# Mutations in a minibinder directed at a bacteriophage CI repressor domain protein

The target was a bacteriophage CI repressor helix-turn-helix domain-containing protein. Its binding site comprised a helical surface, with both aromatic and polar side chains, and the adjoining loops. An 82-residue minibinder met this site through helices 3 and 4 and the loop between them.

Target sequence: MDKTHINFPLPDAERFPIQNRFFVAVWHYIANHNMRGFATFCRLYGLQQGNLYRLAQNPTRQFNPNLLTLMVKLGYSANWLLTGHGSMLRKYEAKNA

Starting binder sequence: MTVKELVREAMKARDDQAKVRVIVKGLVAEMKEVGDDASVELLGIAQAVLKLVEGNDKERTEAEKREFIFFNLFAISQLFLN

Here is the predicted structure of the unmutated complex.
């Protein structure tokens, strides 16, 4: 587990906007829940950390839509994840839905 | 300095937690002053980074700290640079 730097860009927002917003949401969740980092998130939710790092490194890989469902369950707006419009957090829009 | 410039500077300094502390403190202040939707939604991330570099986090290794700093600054940059 000797990963000290990640120098690769995450998915390009114009070419892979849904994948980009997925990773933004994940790191937002990690930070706001005071998690140690990405490994902790993956372990807690049964995700394979290596698969997600490979997705971030090569965004042309298949993107599993169940990842979006997970983020919606964790409090992120499905509309924002899919379209980029509206609030990122469901709590700021769910009261009016 | 703008939020975008502060984010870029923090990314350059990401391996020097003392510099990150100074820059991200300024970033938090600027995000509060701007107050737009992106700043409001991302302020918690910037504050979490600041807390990590200001605090004495005994639970994280240095590699875990650098990962946390890098990806959270990256997340902020994606909303402000795009």
């Amino acid at each position: 587990m000797d990963k000290t730097h990640i120098n690769f860009p995450l998915p390009d927002a114009e070419r892979f906007p849904i994948q980009n917003r997925f990773f933004v949401a994940v790191w937002h969740y990690i930070a706001n829940h005071n998690m140690r980092g990405f490994a902790t998130f993956c372990r807690l939710y049964g995700l394979q950390q290596g698969n997600l790092y490979r997705l971030a490194q090569n965004p042309t890989r298949q993107f599993n839509p169940n990842l979006l469902t997970l983020m919606v369950k964790l409090g992120y707006s499905a509309n924002w994840l899919l379209t980029g419009h509206g609030s990122m957090l469901r709590k700021y829009e769910a009261k009016n839905a | 300095m703008t939020v975008k410039e502060l984010v870029r500077e923090a990314m350059k300094a990401r391996d020097d937690q003392a510099k990150v502390r100074v820059i991200v403190k300024g970033l938090v202040a600027e995000m509060k002053e701007v107050g737009d939707d992106a700043s409001v939604e991302l302020l918690g991330i910037a504050q979490a980074v600041l807390k990590l570099v200001e605090g004495n986090d005994k639970e994280r290794t240095e590699a875990e700290k650098r990962e946390f700093i890098f990806f959270n600054l990256f997340a902020i940059s994606q909303l402000f640079l795009n």

Binding was never measured, and all structures and outcomes described here were computed predictions. Each trial introduced one or two mutations into the best design so far, termed the incumbent, and was compared with it.

## Glu64 to Asp and Phe68 to Trp

The predicted effect on affinity of Glu64 to Asp with Phe68 to Trp, both in helix 4, was detrimental. Glu64 had formed a salt bridge with target Arg36, while Phe68 had rested against target Ile30 and Ala31. The variant could not be placed reliably, and neither mutation could be blamed individually.

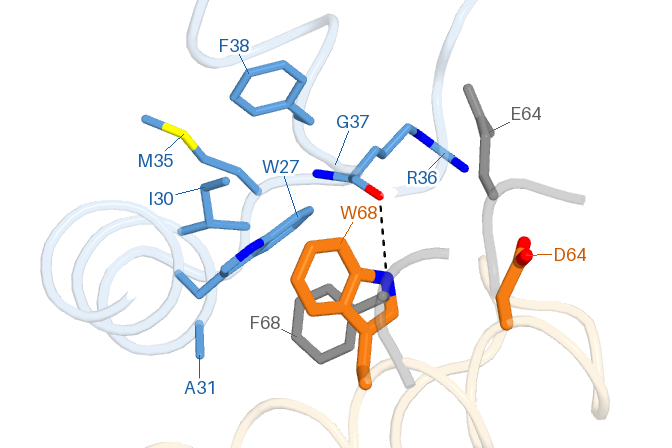
Glu64 to Asp and Phe68 to Trp, with old side chains in gray, new ones in orange and target residues, including Ile30, Ala31 and Arg36, in blue. Throughout, dashed lines are the polar contacts of just the one model drawn; some don't hold up in repeat predictions, and the text doesn't count them.

## Arg60 to Met

Modelled binding moved downward after Arg60 to Met in the binder's loop. Arginine had hydrogen-bonded to the backbone of target Met35 and Arg36. A methionine side chain cannot donate such bonds, but the variant's position was too uncertain to establish the cause.

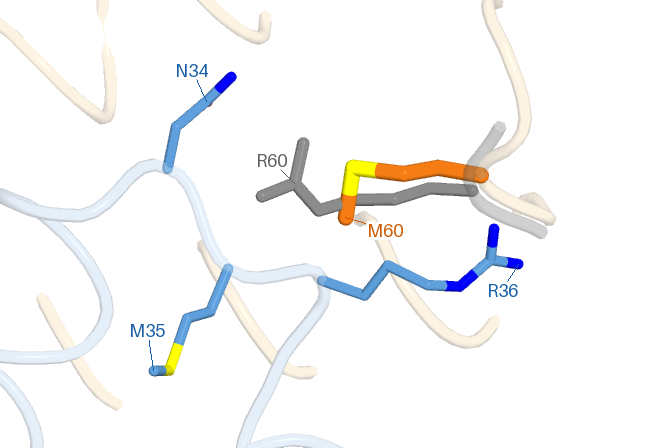
Arg60 to Met, superposed on the earlier design's pose, beside target Met35 and Arg36.

## Phe74 to Met

Carrying Phe74 to Met in helix 4, the binder was expected to attach less firmly. The ring had lain against target Leu10. A flexible chain may have covered that leucine less well, although no dependable arrangement of the complex emerged.

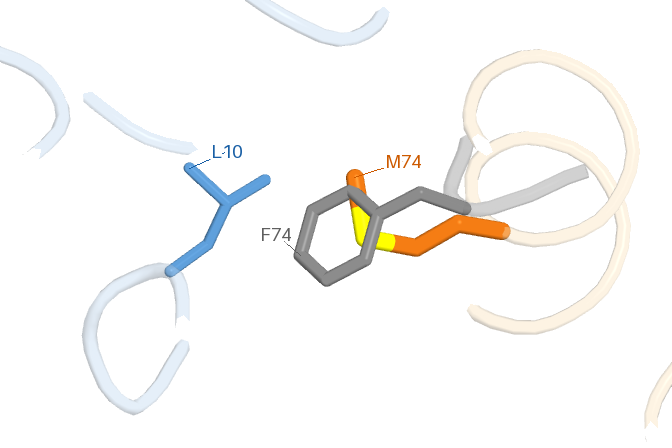
Phe74 to Met beside target Leu10.

## Gln78 to Ala

Gln78 to Ala, in helix 4, had a detrimental effect on predicted affinity. It removed the amide that had hydrogen-bonded to target Asn20. Alanine plausibly lacked the reach or polarity needed here, but the variant's placement was uncertain, and the starting design remained the incumbent.

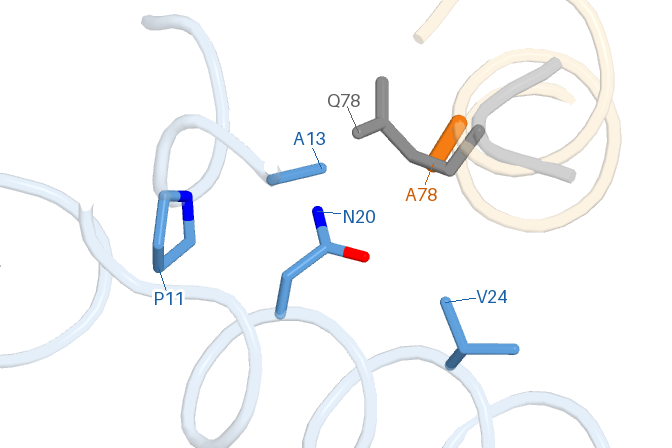
Gln78 to Ala, superposed on the earlier design's pose, near target Asn20 and Val24.

## Ile45 to Asn

After Ile45 to Asn in helix 3, modelled binding moved sharply upward, and the variant became the incumbent. Isoleucine had leaned against target His28 and Ala31. Asparagine kept the Ala31 contact and hydrogen-bonded to target Asn32 and the backbone of target Trp27, suggesting that its amide satisfied polar groups that a hydrocarbon could not.

Contacts also shifted elsewhere. Binder Phe68 moved from target Ile30 and Ala31 to Trp27, and binder Glu67 and Phe70 gained contact with target Phe8 and Leu10, respectively.

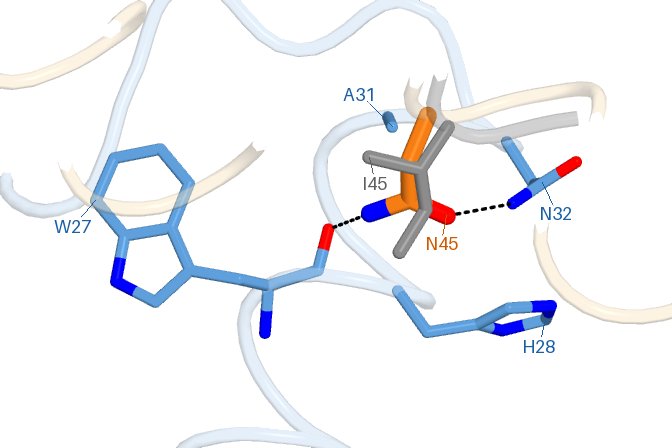
Ile45 to Asn among target Trp27, His28, Ala31 and Asn32.

## Phe70 to Lys

With Phe70 to Lys in helix 4, the binder was predicted to attach about as firmly, so the incumbent stood. Lysine lay against target Asn7, whereas the ring had met target Phe8 and Leu10. That hydrophobic contact appeared dispensable, or was offset by gains elsewhere.

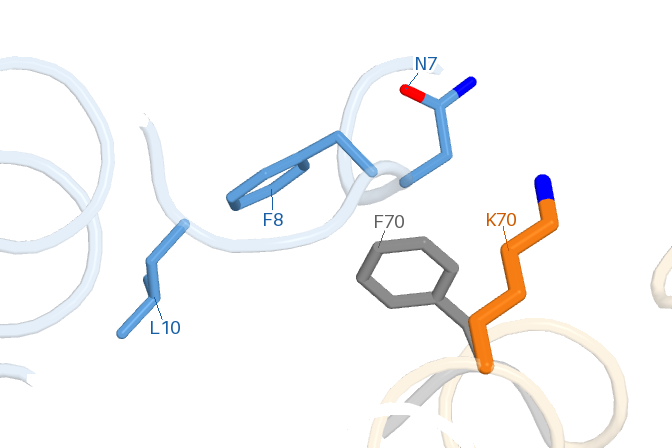
Phe70 to Lys near target Asn7, Phe8 and Leu10.

## Asn72 to Ile

The computed effect of Asn72 to Ile, in helix 4, was strongly detrimental to affinity. Asparagine had only grazed target Trp27 and Ala31. Isoleucine pressed against both, but binder Asn45 lost its hydrogen bond to the Trp27 backbone, and binder Phe68 lost contact with that tryptophan. The branched side chain may have crowded out more valuable interactions.

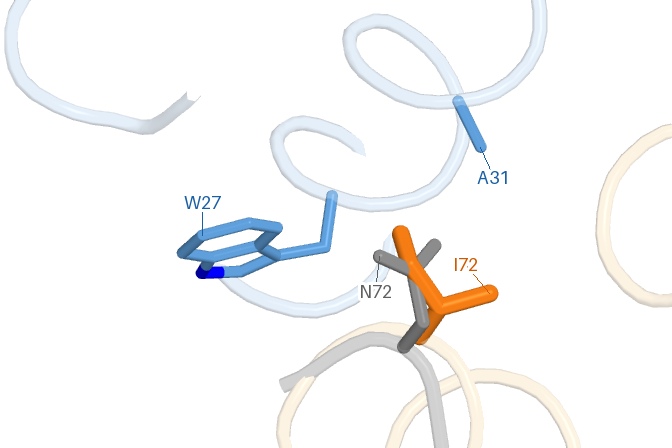
Asn72 to Ile beside target Trp27 and Ala31.

## Glu59 to Asp

Modelled binding moved neither up nor down appreciably after Glu59 to Asp in the loop, and the mutation was not retained. The shorter acid lost the salt bridge to target Arg36 but preserved a backbone hydrogen bond to it, suggesting that this salt bridge contributed little.

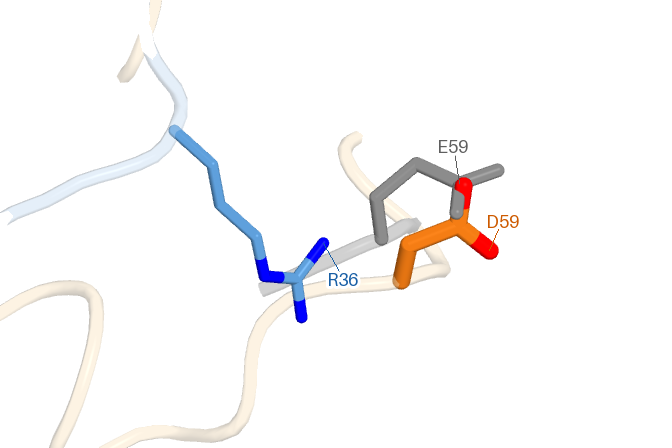
Glu59 to Asp beside target Arg36.

## Asp37 to Glu and Glu41 to Thr

Carrying Asp37 to Glu and Glu41 to Thr in helix 3, the binder was expected to attach more firmly, and both mutations joined Asn45 in the incumbent. Asp37 had made no persistent contact, whereas the longer glutamate hydrogen-bonded to target Ser87 and lay against target Tyr92. Thr41 kept the backbone hydrogen bond to target His28 and the contact with target Leu89, but relinquished target Met88 and Tyr92. The added reach at position 37 may have helped, although neither mutation was tested alone.

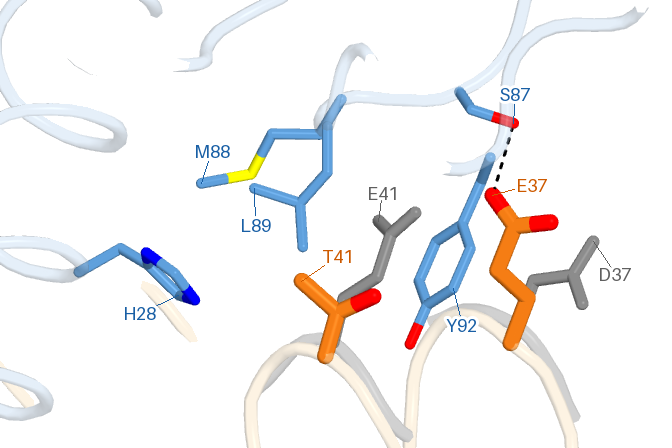
Asp37 to Glu and Glu41 to Thr near target His28, Ser87, Met88, Leu89 and Tyr92.

## Gln78 to Glu

Essentially no effect on affinity was expected from Gln78 to Glu in helix 4, and the incumbent was kept. Glutamine rested against target Val24 in this background, as did the similarly shaped glutamate. Taken with the alanine result, this suggested that length mattered more than charge.

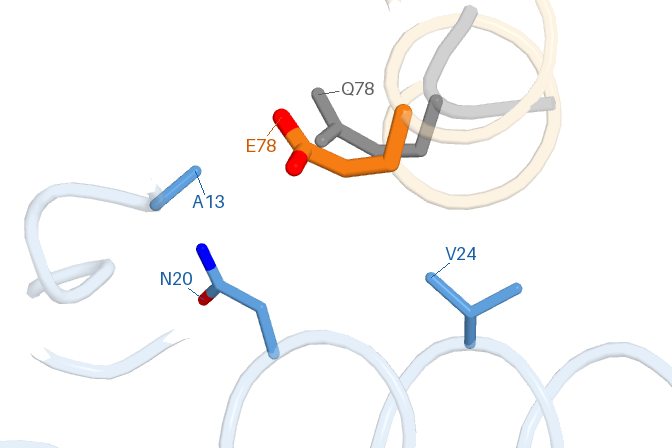
Gln78 to Glu near target Ala13, Asn20 and Val24.

## Glu67 to Ser and Phe74 to His

After Glu67 to Ser and Phe74 to His in helix 4, predicted binding stayed about level, and neither was adopted. Serine gave up glutamate's contact with target Trp27 and its hydrogen bond to target Tyr53. Histidine lost contact with target Val24, but kept a ring against target Leu10 and hydrogen-bonded to target Asn20. Gains and losses may have cancelled.

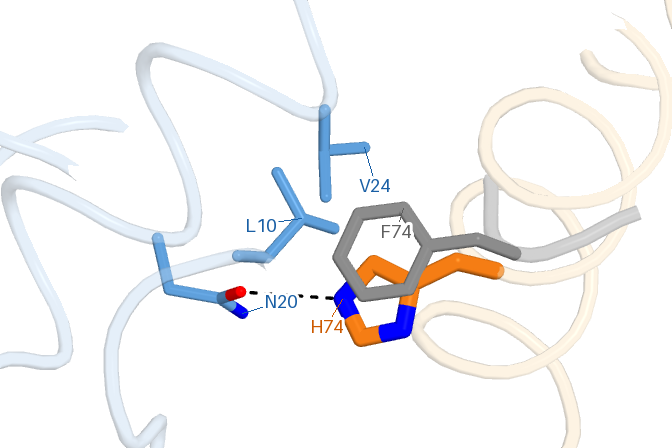
Phe74 to His among target Leu10, Asn20 and Val24.

## Phe71 to Ile

Bearing Phe71 to Ile in helix 4, the binder was predicted to attach far less firmly. Isoleucine preserved the ring's contacts with target Phe8 and Trp27 but not Leu10. Binder Glu67 also lost its hold on target Trp27 and Tyr53, and binder Arg60 approached the like-charged target Arg36. Branching close to the backbone may have disturbed the seating of the helix.

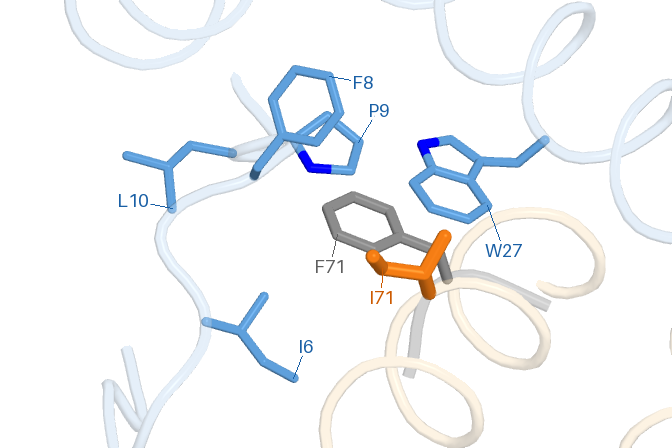
Phe71 to Ile among target Phe8, Leu10 and Trp27.

## Val40 to Met

Val40 to Met, in helix 3, had no appreciable effect on computed affinity and was set aside. Valine had only brushed target Tyr92, and methionine found no lasting partner, consistent with a peripheral position.

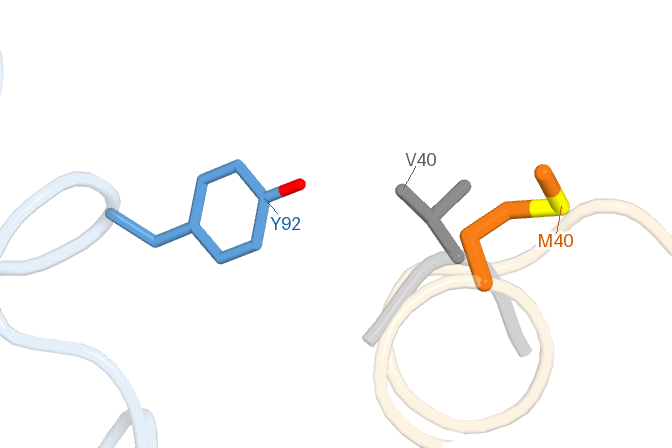
Val40 to Met near target Tyr92.

## Leu79 to Arg

Modelled binding neither rose nor fell appreciably after Leu79 to Arg in helix 4, leaving the incumbent in place. Leucine had nestled against target Trp80 and Met88, which arginine merely skimmed. Close hydrophobic contact here therefore seemed inessential.

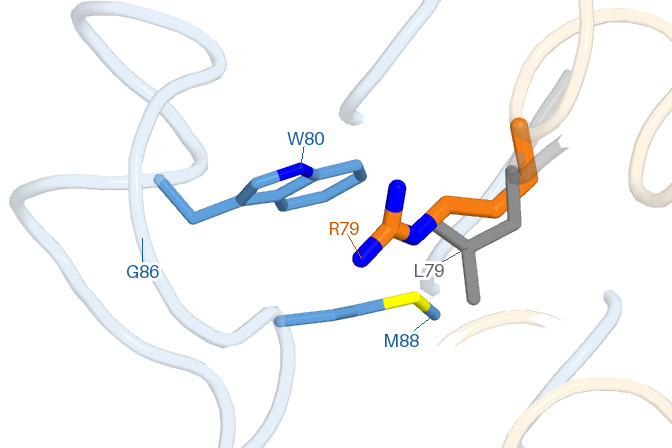
Leu79 to Arg near target Trp80, Gly86 and Met88.

## Phe70 to Leu

With Phe70 to Leu in helix 4, the binder was expected to hold with similar firmness, and the incumbent stood. Leucine lost the contact with target Leu10 and scarcely reached target Phe8. As with lysine, the ring appeared replaceable.

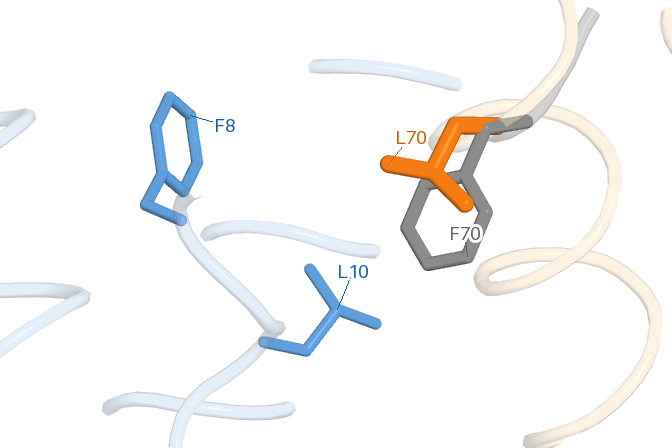
Phe70 to Leu near target Phe8 and Leu10.

## Phe68 to Glu and Leu79 to Pro

The joint effect of Phe68 to Glu and Leu79 to Pro, in helix 4, was detrimental to predicted affinity. Glu68 still met target Trp27 but no longer Arg36, and Pro79 lost contact with target Trp80 and Met88. Binder Asn45 also lost its hydrogen bond to target Asn32. Proline's tendency to disrupt helices, the missing aromatic ring, or both could have been responsible.

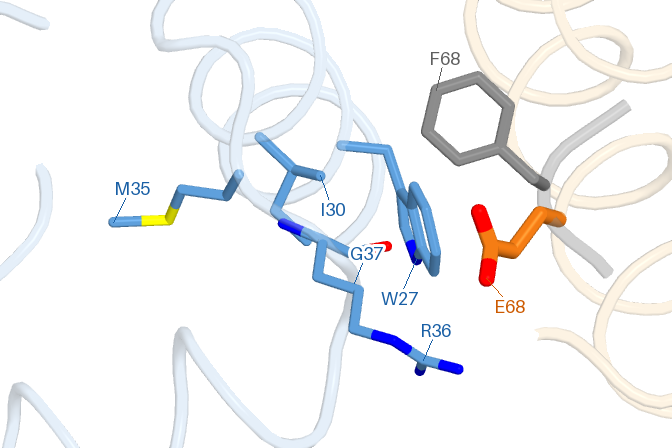
Phe68 to Glu near target Trp27, Ile30 and Arg36.

## Arg60 to Trp

Computed binding remained about level after Arg60 to Trp in the loop, and arginine was retained. Tryptophan stayed against target Arg36 without hydrogen-bonding to its backbone, so that bond seemed unnecessary here. The contrast with methionine could have reflected either the broader side chain or the different incumbent.

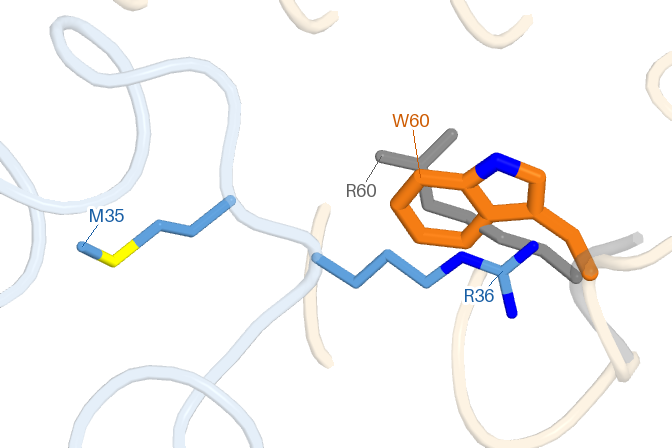
Arg60 to Trp beside target Met35 and Arg36.

## Glu64 to Tyr

Carrying Glu64 to Tyr in helix 4, the binder was predicted to attach about as firmly, and the mutation was not kept. The salt bridge with target Arg36 gave way to a hydrogen bond to that residue's backbone, which may have compensated.

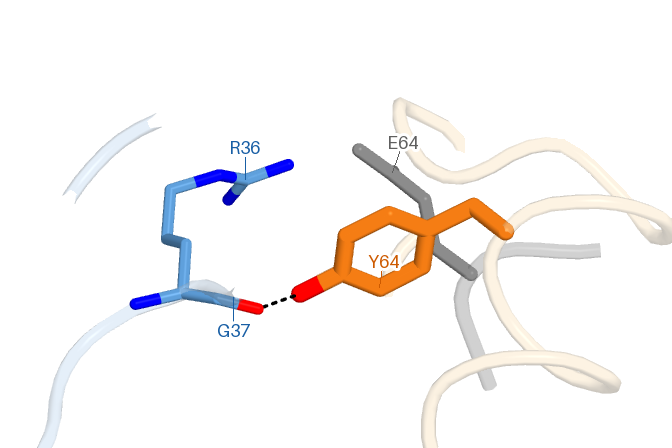
Glu64 to Tyr beside target Arg36 and Gly37.

## Phe71 to Gly

The predicted effect of Phe71 to Gly, in helix 4, was beneficial to affinity, and the variant became the incumbent. The ring had engaged target Phe8, Leu10 and Trp27, whereas glycine made only glancing contact with Phe8 and Trp27. Binder Gln78 gained a hydrogen bond to target Asn20, but it had also done so with Ile71, so the contacts did not explain the gain. Removing the side chain possibly let the helix settle in a way that isoleucine prevented.

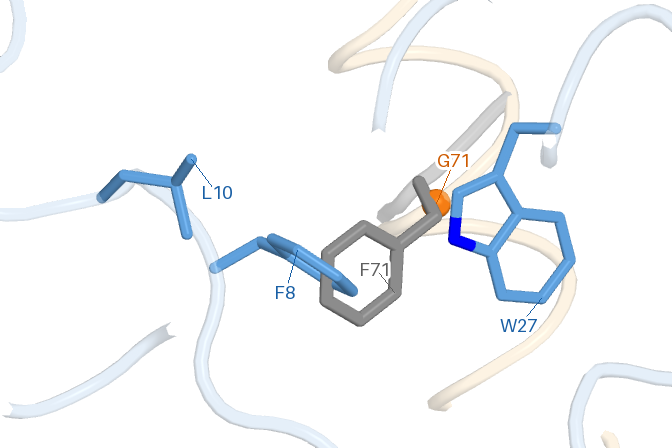
Phe71 to Gly near target Phe8, Leu10 and Trp27.

## The final design and the target's preferences

The best design combined Asp37 to Glu, Glu41 to Thr, Ile45 to Asn and Phe71 to Gly. It ranked far above the starting design, and its interface was predicted with confidence.

Final binder sequence: MTVKELVREAMKARDDQAKVRVIVKGLVAEMKEVGDEASVTLLGNAQAVLKLVEGNDKERTEAEKREFIFGNLFAISQLFLN

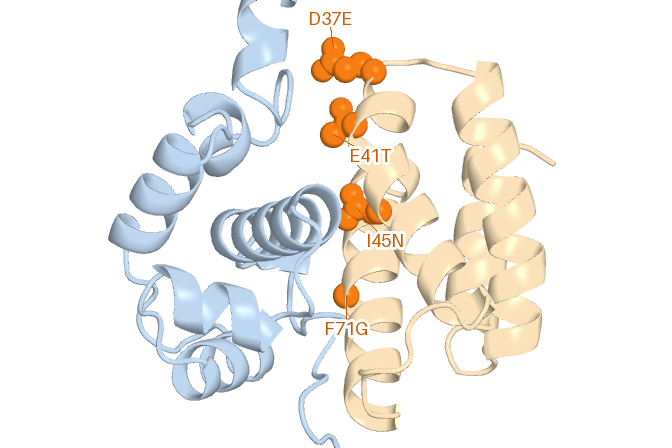
The final complex, with the target in pale blue, the binder in pale orange and side chains differing from the start as orange spheres.

On binder helix 3, the predictions favored polar side chains. The clearest preference was for a small amide at position 45, bonding to target Asn32 and the Trp27 backbone. Binder Glu37 and Thr41 were favored as a pair, facing target His28, Ser87, Leu89 and Tyr92.

On helix 4, the predictions favored a ring at position 74 against target Leu10, a long polar side chain at 78 near target Asn20 and Val24, and glycine over phenylalanine at 71. Binder Glu59, Arg60, Glu64 and Phe68 surrounded target Arg36, although either salt bridge could be given up individually. Binder positions 40 and 70 tolerated the substitutions tried.

The predictions weighed most heavily against isoleucine at binder positions 45, 71 and 72, all near target Trp27. They also disfavored Met60, Met74 and Ala78 in the starting binder, and the pairs Asp64 with Trp68 and Glu68 with Pro79. Around target Trp27, they favored well-placed hydrogen bonds over added hydrophobic bulk.